The target is a ribbon-helix-helix protein of the CopG family, from Clostridiaceae.

Target sequence: MKKENGIWTLVTPTCHAALFDIAKGRKTPATKIVLNIIYNKMPEQLEDDYTFSTDGAKKIVITLNDKEYERITELVQKENVKPSKFLRMVIYTYLKQGGYIE

The binder is a nanobody, numbered sequentially along its chain.

Starting sequence: QVQLQESGGGLVQAGGSLRLSCAVSGITSNSYIGYWYRQAPGKQRELVAIIGSDGDIYYADSAKGRFTISRDNTKNTVYLQMDNLKPEDTAVYYCNADYGGREYWGQGTQVTVSS

The predicted pose of the binder on its target:
């Protein structure tokens, strides 16, 4: 299936650096790391990064096929937040609970 | 091949308005994420606004309340309506898009706001 869909988010520079360090260490694209979190390692409760500011924020884009897009859209609706905020919460919570950031 | 072409830049007095357009060609669907960036002389390029294919929108603090990003999926065009322009908005404005796992950039359009 073609991966023609994209969902974006903005994260702090700290979260971006930590995620990309994981990606580098696993020799795996960061977008695949994020998809694996959502499908296999989803945190029980998502946390909001209260330190988040648009100043210096870094972009992350996840490329999706149609089935992945539909599934993630369902998860976003369940959380009742915008898609970009959903992704930021997933990335932040995973990194924090895993001890990759403080 | 995917191409982005900006238009609508120019010289305008402070307090005035401009509408930037970014035509996206060479695509077979409207599943792209659209962006506007700007770069003032001597400064780093900065994000101004994002609009996703799902309609999710973000504005930088400098743009909130004055700029409006929008898109027309029948024309595959992204717009930036800029109102109440200030001299500090003077910059080259770049259209950027994510489509099919690749990133594409326009060549930029100059916006100059005189006092």
């Amino acid at each position: 299936m073609k991966k023609e869909n994209g969902i974006w988010t903005l994260v702090t520079p700290t979260c971006h650096a930590a995620l990309f360090d994981i990606a580098k260490g696993r020799k795996t694209p960061a977008t695949k790391i994020v998809l694996n979190i959502i499908y296999n390692k989803m945190p029980e409760q998502l946390e909001d990064d209260y330190t988040f500011s648009t100043d210096g924020a870094k972009k992350i884009v996840i490329t999706l096929n149609d089935k992945e897009y539909e599934r993630i859209t369902e998860l976003v609706q369940k959380e009742n937040v915008k898609p970009s905020k959903f992704l930021r919460m997933v990335i932040y919570t995973y990194l924090k609970q895993g001890g990759y950031i403080e | 091949q995917v191409q982005l072409q900006e238009s609508g830049g120019g010289l305008v007095q402070a307090g005035g308005s401009l509408r930037l357009s970014c035509a996206v060609s060479g695509i077979t669907s409207n599943s792209y994420i659209g962006y506007w960036y700007r770069q003032a002389p001597g400064k780093q390029r900065e994000l101004v606004a994002i609009i996703g294919s799902d309609g999710d929108i973000y504005y930088a603090d400098s743009a909130k309340g004055r700029f409006t990003i929008s898109r027309d999926n029948t024309k595959n065009t992204v717009y930036l309506q800029m109102d109440n322009l200030k001299p500090e908005d003077t910059a080259v404005y770049y259209c950027n898009a994510d489509y099919g796992g690749r990133e594409y950039w326009g060549q930029g359009t100059q916006v100059t706001v005189s006092s």

The site centres on target strands bearing N5 to W8, L10, K59, V61 and T63. Around them lie loop residues K3, E4, T54 and K82 and helical residues D66, Y69, P83 and S84.

All structures and effects on binding here are computed predictions, not measurements. Each step edits the best design so far, called the template, and edits carry forward only when they improve on it.

## Step 1: Y35→E + E103→D

Binder Y35 in CDR1 rests against target K59, and E103 in CDR3 forms a salt bridge with that lysine. When introduced into this binder, Y35→E + E103→D is predicted to impair binding severely. No reliable pose emerges. The shorter aspartate may fall short of the lysine, but the two edits cannot be separated.

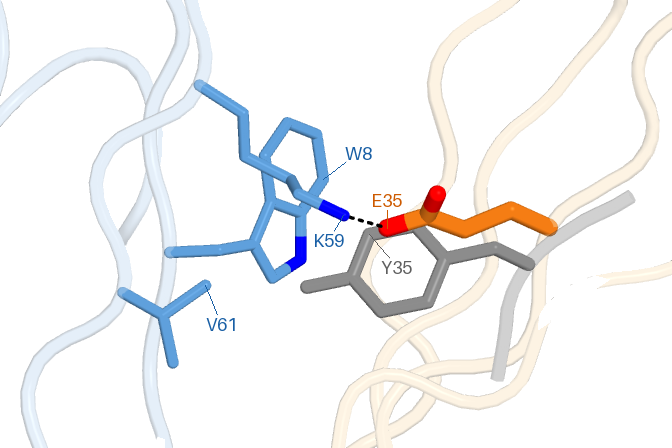
Y35→E near target W8, K59 and V61, with the old side chain gray, the new one orange and target residues blue. The close-ups each come from a single predicted structure, whose polar contacts are dashed; the description keeps to bonds found in a majority of the models.

## Step 2: I33→H + D56→Q + I57→N

Binder I33 in CDR1 lies on target G6, I7 and W8. In CDR2, D56 contacts target W8, K82 and P83 and hydrogen-bonds to S84, while I57 grazes W8 and K82. Introducing these edits sharply decreases predicted affinity. The binder has no dependable placement, perhaps because it gives up both nonpolar packing and an acid.

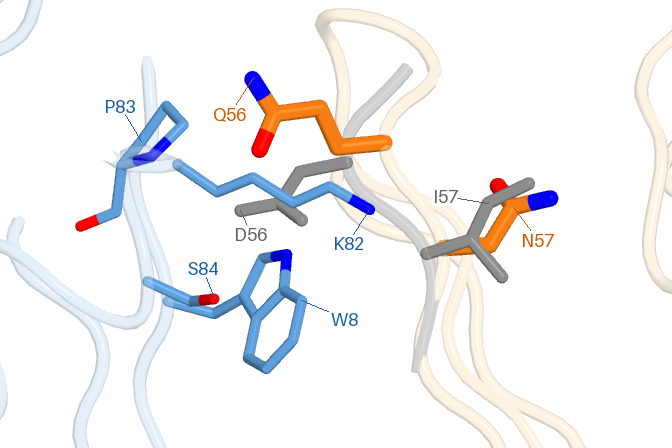
D56→Q + I57→N, overlaid on the earlier pose, with target W8, K82, P83 and S84.

## Step 3: S53→P

Binder S53 in CDR2 only brushes target Y69. It would seem that S53→P leaves predicted affinity lower. The pose becomes uncertain. So faint a contact explains little, though proline may distort the loop.

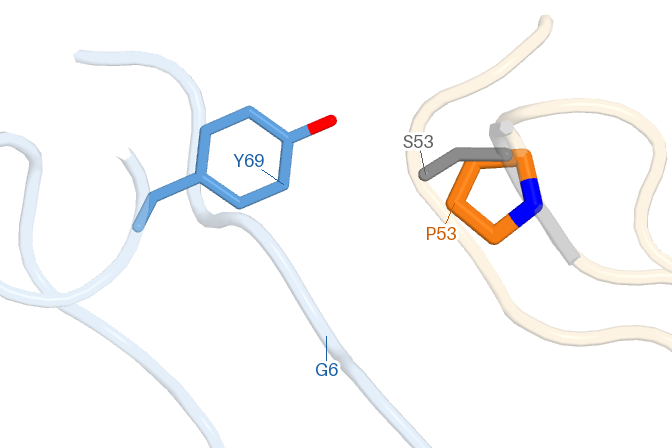
S53→P near target G6 and Y69.

## Step 4: I33→T

Binder I33 covers target G6, I7 and W8. According to the structural model, I33→T greatly decreases binding. No convincing complex forms. Threonine keeps the branched shape but is smaller and polar, which probably suits this nonpolar patch poorly.

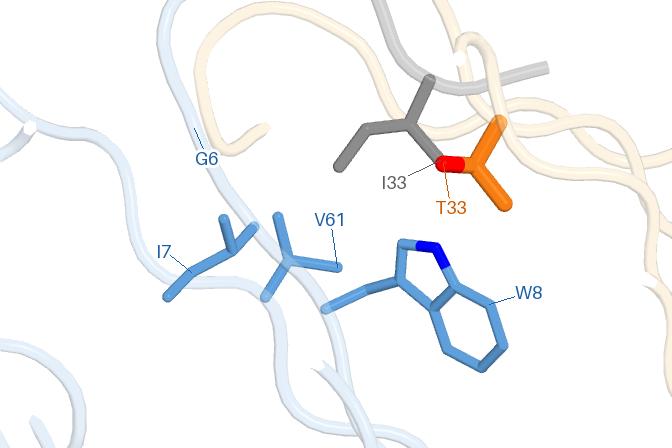
I33→T beside target G6, I7, W8 and V61.

## Step 5: S29→Y

Binder S29 in CDR1 has no consistent contact with the target. When introduced, S29→Y is expected to impair binding badly. The binder no longer docks reliably, which the contacts do not explain.

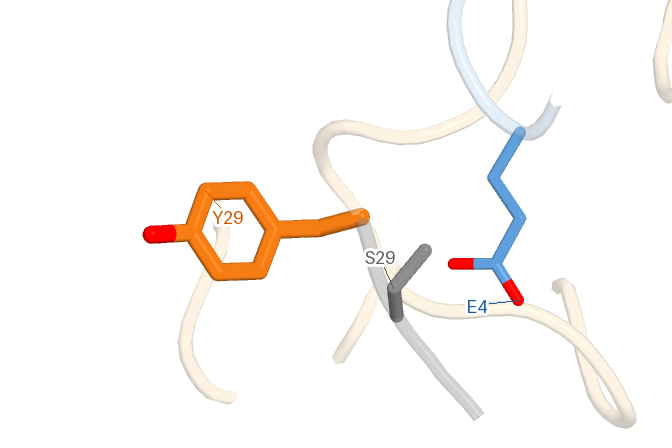
S29→Y, overlaid on the earlier pose, near target E4.

## Step 6: I33→W

Tryptophan replaces the binder isoleucine lying on target G6, I7 and W8. Introducing I33→W causes a large fall in computed affinity. The pose is unresolved, suggesting that the indole is too bulky for a space so close to the target backbone.

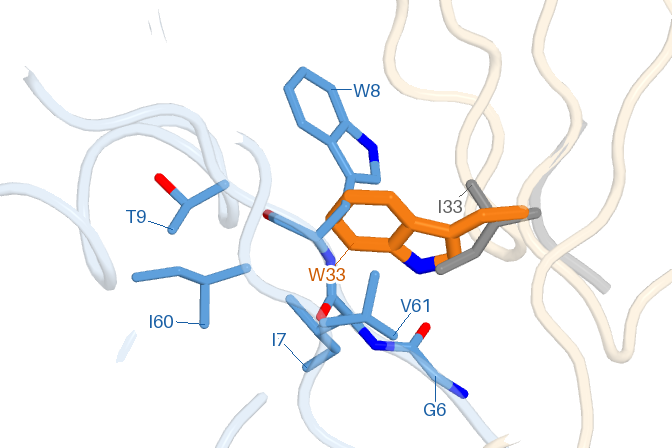
I33→W, overlaid on the earlier pose, with target G6, I7, W8 and V61.

## Step 7: Y58→F

Binder Y58 in CDR2 sits against target W8, L10 and T54. It would seem that Y58→F leaves predicted affinity higher, and it enters the template. Phenylalanine keeps all three partners, and binder I33 now also reaches target V61. This largely nonpolar surface apparently needs the ring but not the hydroxyl.

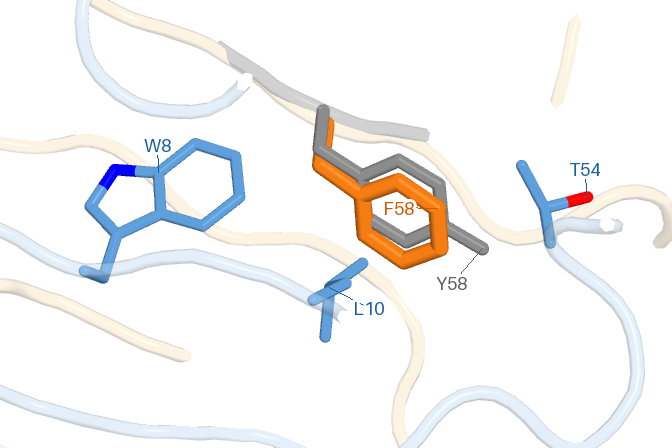
Y58→F against target W8, L10 and T54.

## Step 8: S31→K + Y35→E + F58→W

Binder S31 in CDR1 hydrogen-bonds to target N5, Y35 leans on K59, and F58 covers W8, L10 and T54. According to the structural model, S31→K + Y35→E + F58→W increases binding, so all three carry forward.

Binder K31 contacts target E4 and forms a salt bridge with D66, E35 pairs with K59, and W58 keeps the same partners. Binder Y37 and Y99 gain hydrogen bonds to target K59 and E4, respectively, while I33 loses target I7 and I50 loses L10. Complementary charges and a broader ring could both help, but no edit can be credited alone.

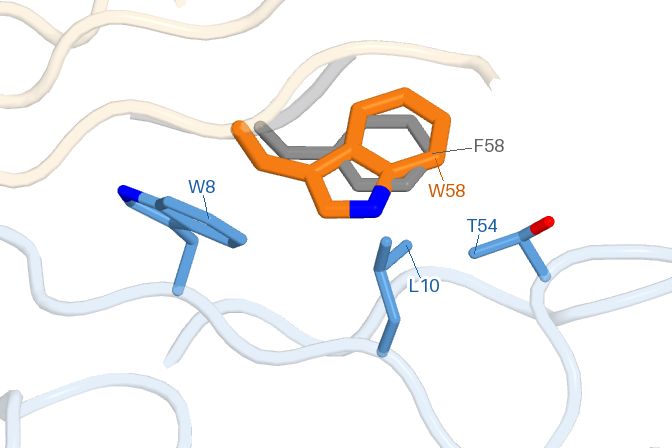
F58→W against target W8, L10 and T54.

## Step 9: I33→F

Binder I33 now touches target G6, W8 and V61. When introduced, I33→F is predicted to weaken binding drastically. No trustworthy pose remains. Phenylalanine is nonpolar too, so size and shape are the likely problem.

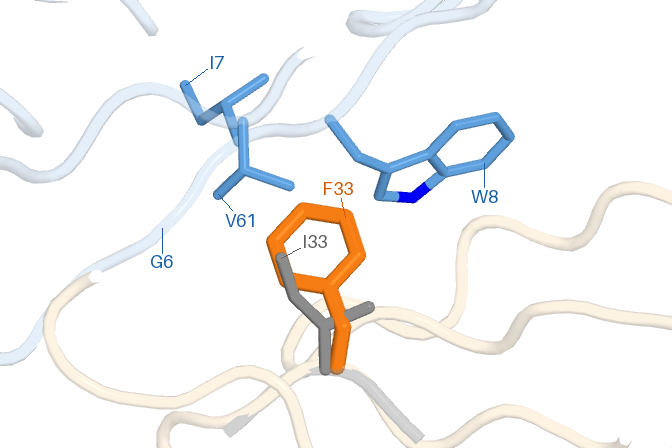
I33→F, overlaid on the earlier pose, with target G6, I7, W8 and V61.

## Step 10: E35→Y

Binder E35 lies along target K59 and forms a salt bridge with it. Introducing E35→Y increases predicted affinity, and tyrosine returns to the template. The bridge goes, but the ring rests on the lysine, and binder I33 and I50 regain target I7 and L10. Packing seems worth more here than charge, which points to K31, W58 or both as the source of the gain in step 8.

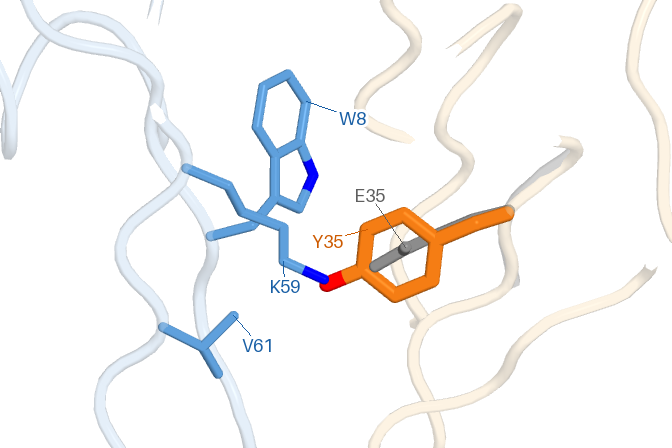
E35→Y near target W8, K59 and V61.

## Step 11: Y35→I + D54→N + G101→S

Binder Y35 contacts target K59, D54 in CDR2 skims Y69 and P83, and G101 in CDR3 skims T63. It would seem that these edits leave predicted affinity much lower. Binder I35 and N54 keep those contacts, and S101 and Y99 form backbone hydrogen bonds to target T63. However, binder K31 loses salt bridges to target E4 and D66, and Y99 loses its hydrogen bond to E4. These losses may outweigh the gains, though the edit responsible is unclear.

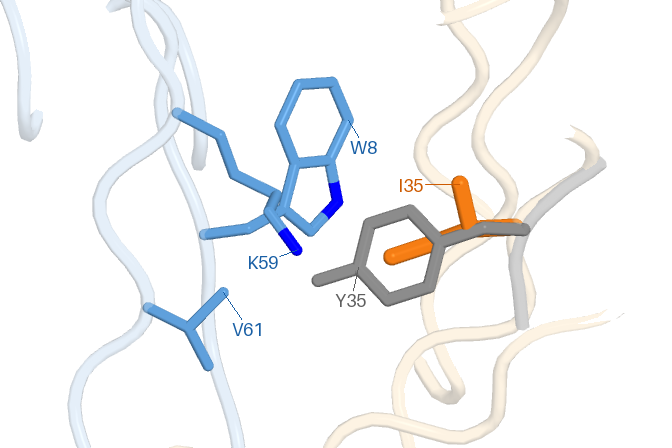
Y35→I near target W8, K59 and V61.

## Step 12: D98→N

Binder D98 in CDR3 forms a salt bridge with target K59. According to the structural model, D98→N leaves binding essentially unaffected, so the template stays. Asparagine loses the bridge and only grazes target V61. Binder E103, which also pairs with the lysine, may make this acid dispensable.

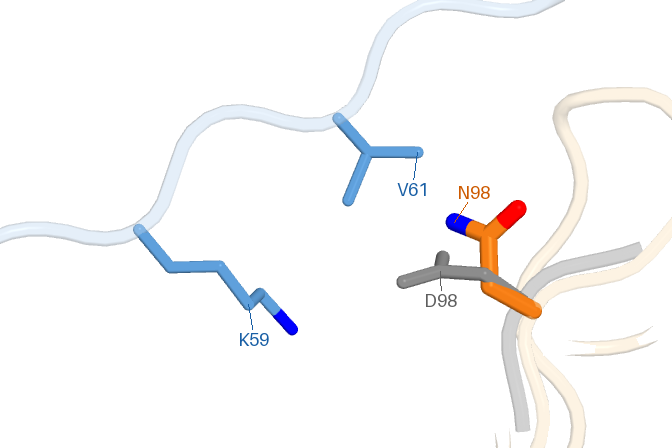
D98→N near target K59 and V61.

## Step 13: I33→Y + D54→N + E103→R

Binder I33 contacts target G6, I7, W8 and V61, D54 brushes Y69 and P83, and E103 pairs with K59. When introduced together, these edits strongly impair modelled binding. The binder adopts a different pose, with Y33 on target G25 and R26, R103 against target G98 and Y100, and N54 without a steady partner. Crowding at position 33 and repulsion from target K59 could each disfavor the original site.

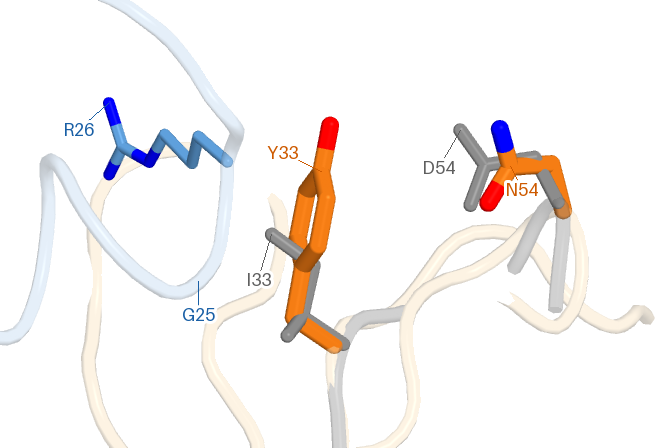
I33→Y + D54→N, with the old binder overlaid on the new pose, near target G25 and R26.

## Step 14: Y99→R

Binder Y99 in CDR3 lies against target E4 and hydrogen-bonds to it. Introducing Y99→R greatly decreases predicted affinity. Arginine forms a salt bridge with target E4, but binder K31 loses both E4 and D66. The two positive side chains probably compete for one acidic patch.

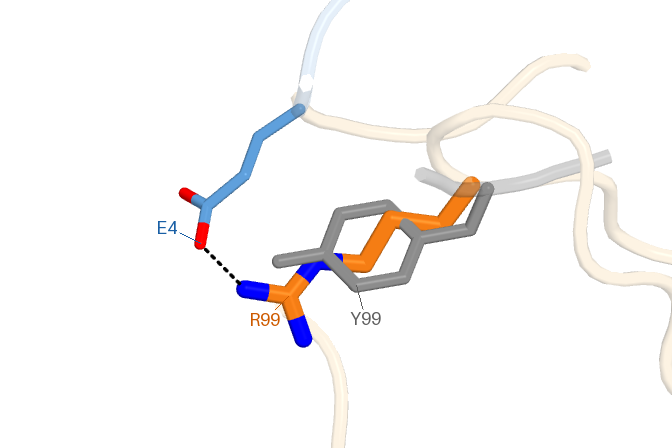
Y99→R beside target E4.

## Step 15: I50→V + D56→E

Binder I50 in CDR2 contacts target W8 and L10. Binder D56 touches target W8, K82 and P83, hydrogen-bonding to S84 and, through backbone, to W8. It would seem that I50→V + D56→E leaves computed affinity higher, and both join the template.

Binder V50 retains only target W8, while framework L47 picks up L10. Binder E56 keeps the bonds to target S84 and packs against it, giving up P83 and the bond to W8. Binder N96 replaces Y37 in bonding to target K59, and I33 loses target I7. The longer acid may fit better, but its effect is not separated from the valine's.

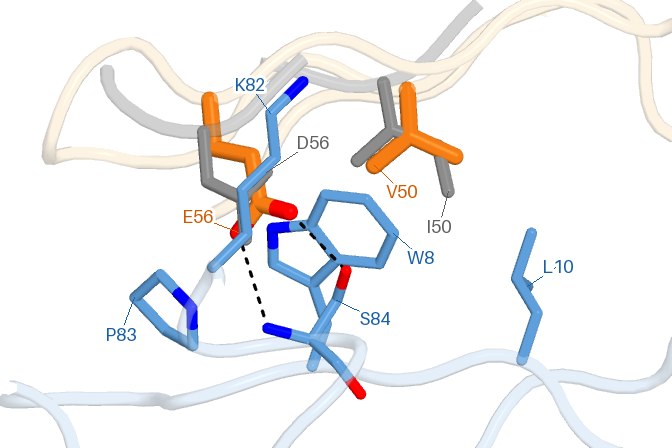
I50→V + D56→E with target W8, L10, K82, P83 and S84.

## Step 16: E56→Q

Binder E56 contacts target W8, K82 and S84, hydrogen-bonding to the serine's side chain and backbone. According to the structural model, E56→Q decreases binding. Glutamine keeps those bonds but no longer packs on the serine. Because the two residues are similar in size, negative charge probably matters, strengthening the hydrogen bonds and complementing nearby target K82.

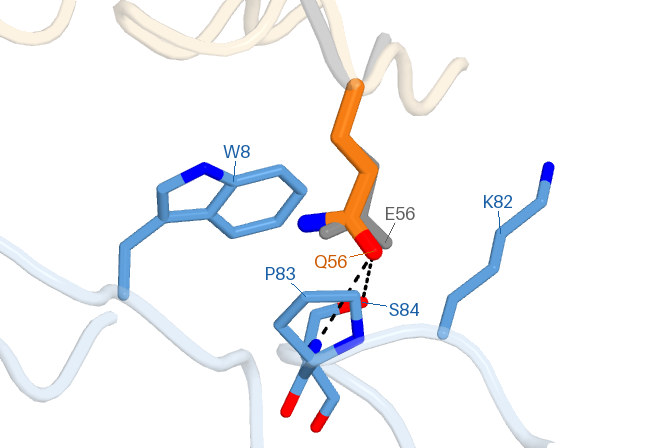
E56→Q with target W8, K82, P83 and S84.

## Step 17: Y35→W + Y99→H

Binder Y35 rests on target K59, and Y99 packs against and hydrogen-bonds to target E4. When introduced, Y35→W + Y99→H has little effect on predicted binding, and neither is kept. Binder W35 spreads across target W8, L10 and K59, while H99 scarcely reaches E4. A gain may offset a loss, or both edits may be neutral.

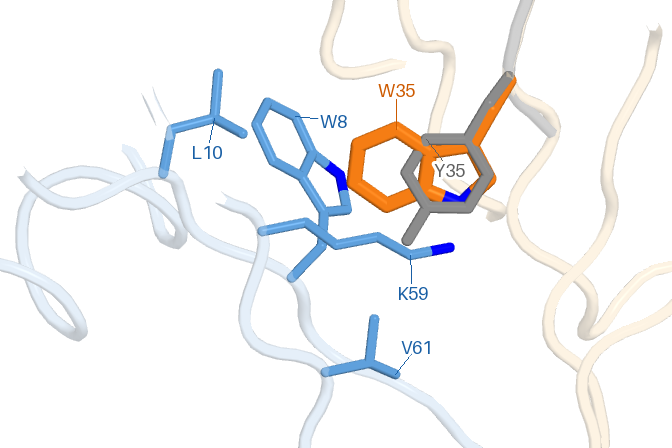
Y35→W with target W8, L10, K59 and V61.

## Step 18: Y35→I + E56→R

Binder Y35 meets target K59, and E56 sits among target W8, K82 and S84. Introducing Y35→I + E56→R steeply lowers expected affinity. No credible pose is found. A positive charge beside target K82 is a plausible cause, although losing the ring at position 35 may contribute.

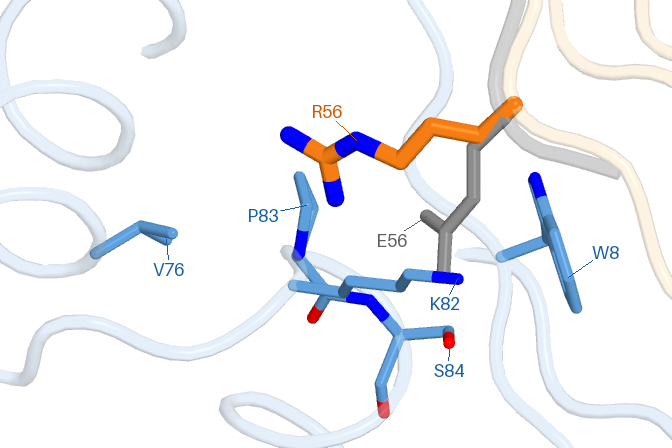
E56→R, overlaid on the earlier pose, with target W8, K82, P83 and S84.

## Step 19: S53→R + Y99→R + G101→F

Binder S53 grazes target G6, Y99 bonds to E4, and G101 grazes T63. It would seem that these edits leave predicted affinity far lower. Binder R53 gains a hydrogen bond to target N5, but R99 and F101 make only glancing contacts. Binder K31 again loses target E4 and D66, suggesting that Y99→R is disruptive, as it is alone.

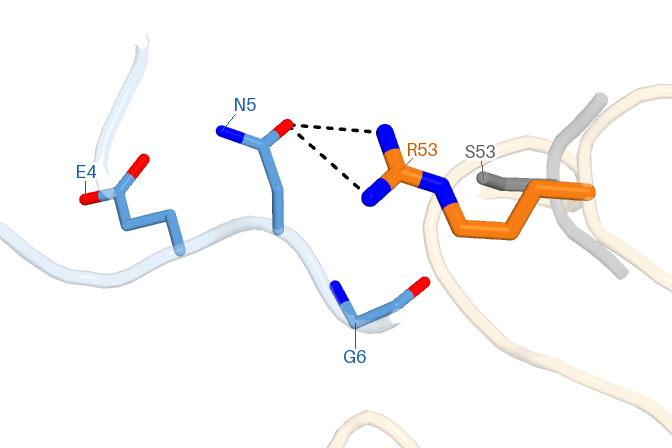
S53→R near target E4, N5 and G6.

## What the target wants

The best design is the template from step 15, carrying S31→K + I50→V + D56→E + Y58→W. It has a confidently modelled interface and is predicted to bind far better than the starting nanobody.

Final sequence: QVQLQESGGGLVQAGGSLRLSCAVSGITSNKYIGYWYRQAPGKQRELVAVIGSDGEIWYADSAKGRFTISRDNTKNTVYLQMDNLKPEDTAVYYCNADYGGREYWGQGTQVTVSS

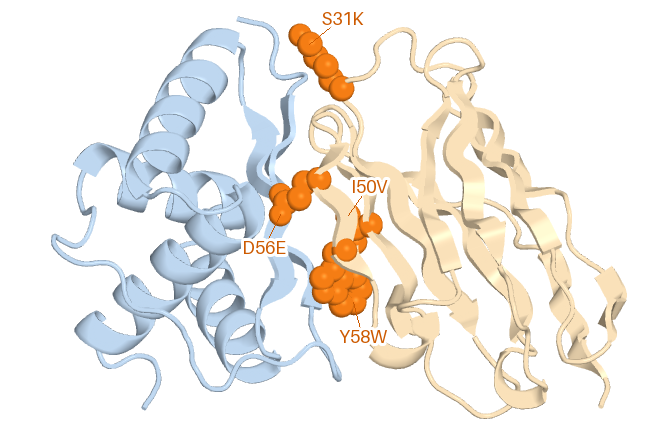
The final complex, with the target pale blue, the binder pale orange and side chains that differ from the start as orange spheres.

The predictions favor a nonpolar core around target W8 and L10. Binder position 33 suits isoleucine, since threonine and aromatic replacements all fare poorly. Position 58 suits an aromatic ring without a hydroxyl, supported by aliphatic residues at 47 and 50. Against target K59, the predictions prefer tyrosine to glutamate at binder position 35, with N96, D98 and E103 as polar partners, although the charge at 98 is dispensable.

At the edges, they favor an acid at binder position 56, facing target K82 and S84, and lysine at 31 with tyrosine at 99, facing target E4 and D66. They argue against tyrosine at binder position 29, proline at 53, arginine at 99 and removing the charge at 56, and against new contacts that cost binder K31 its acidic partners.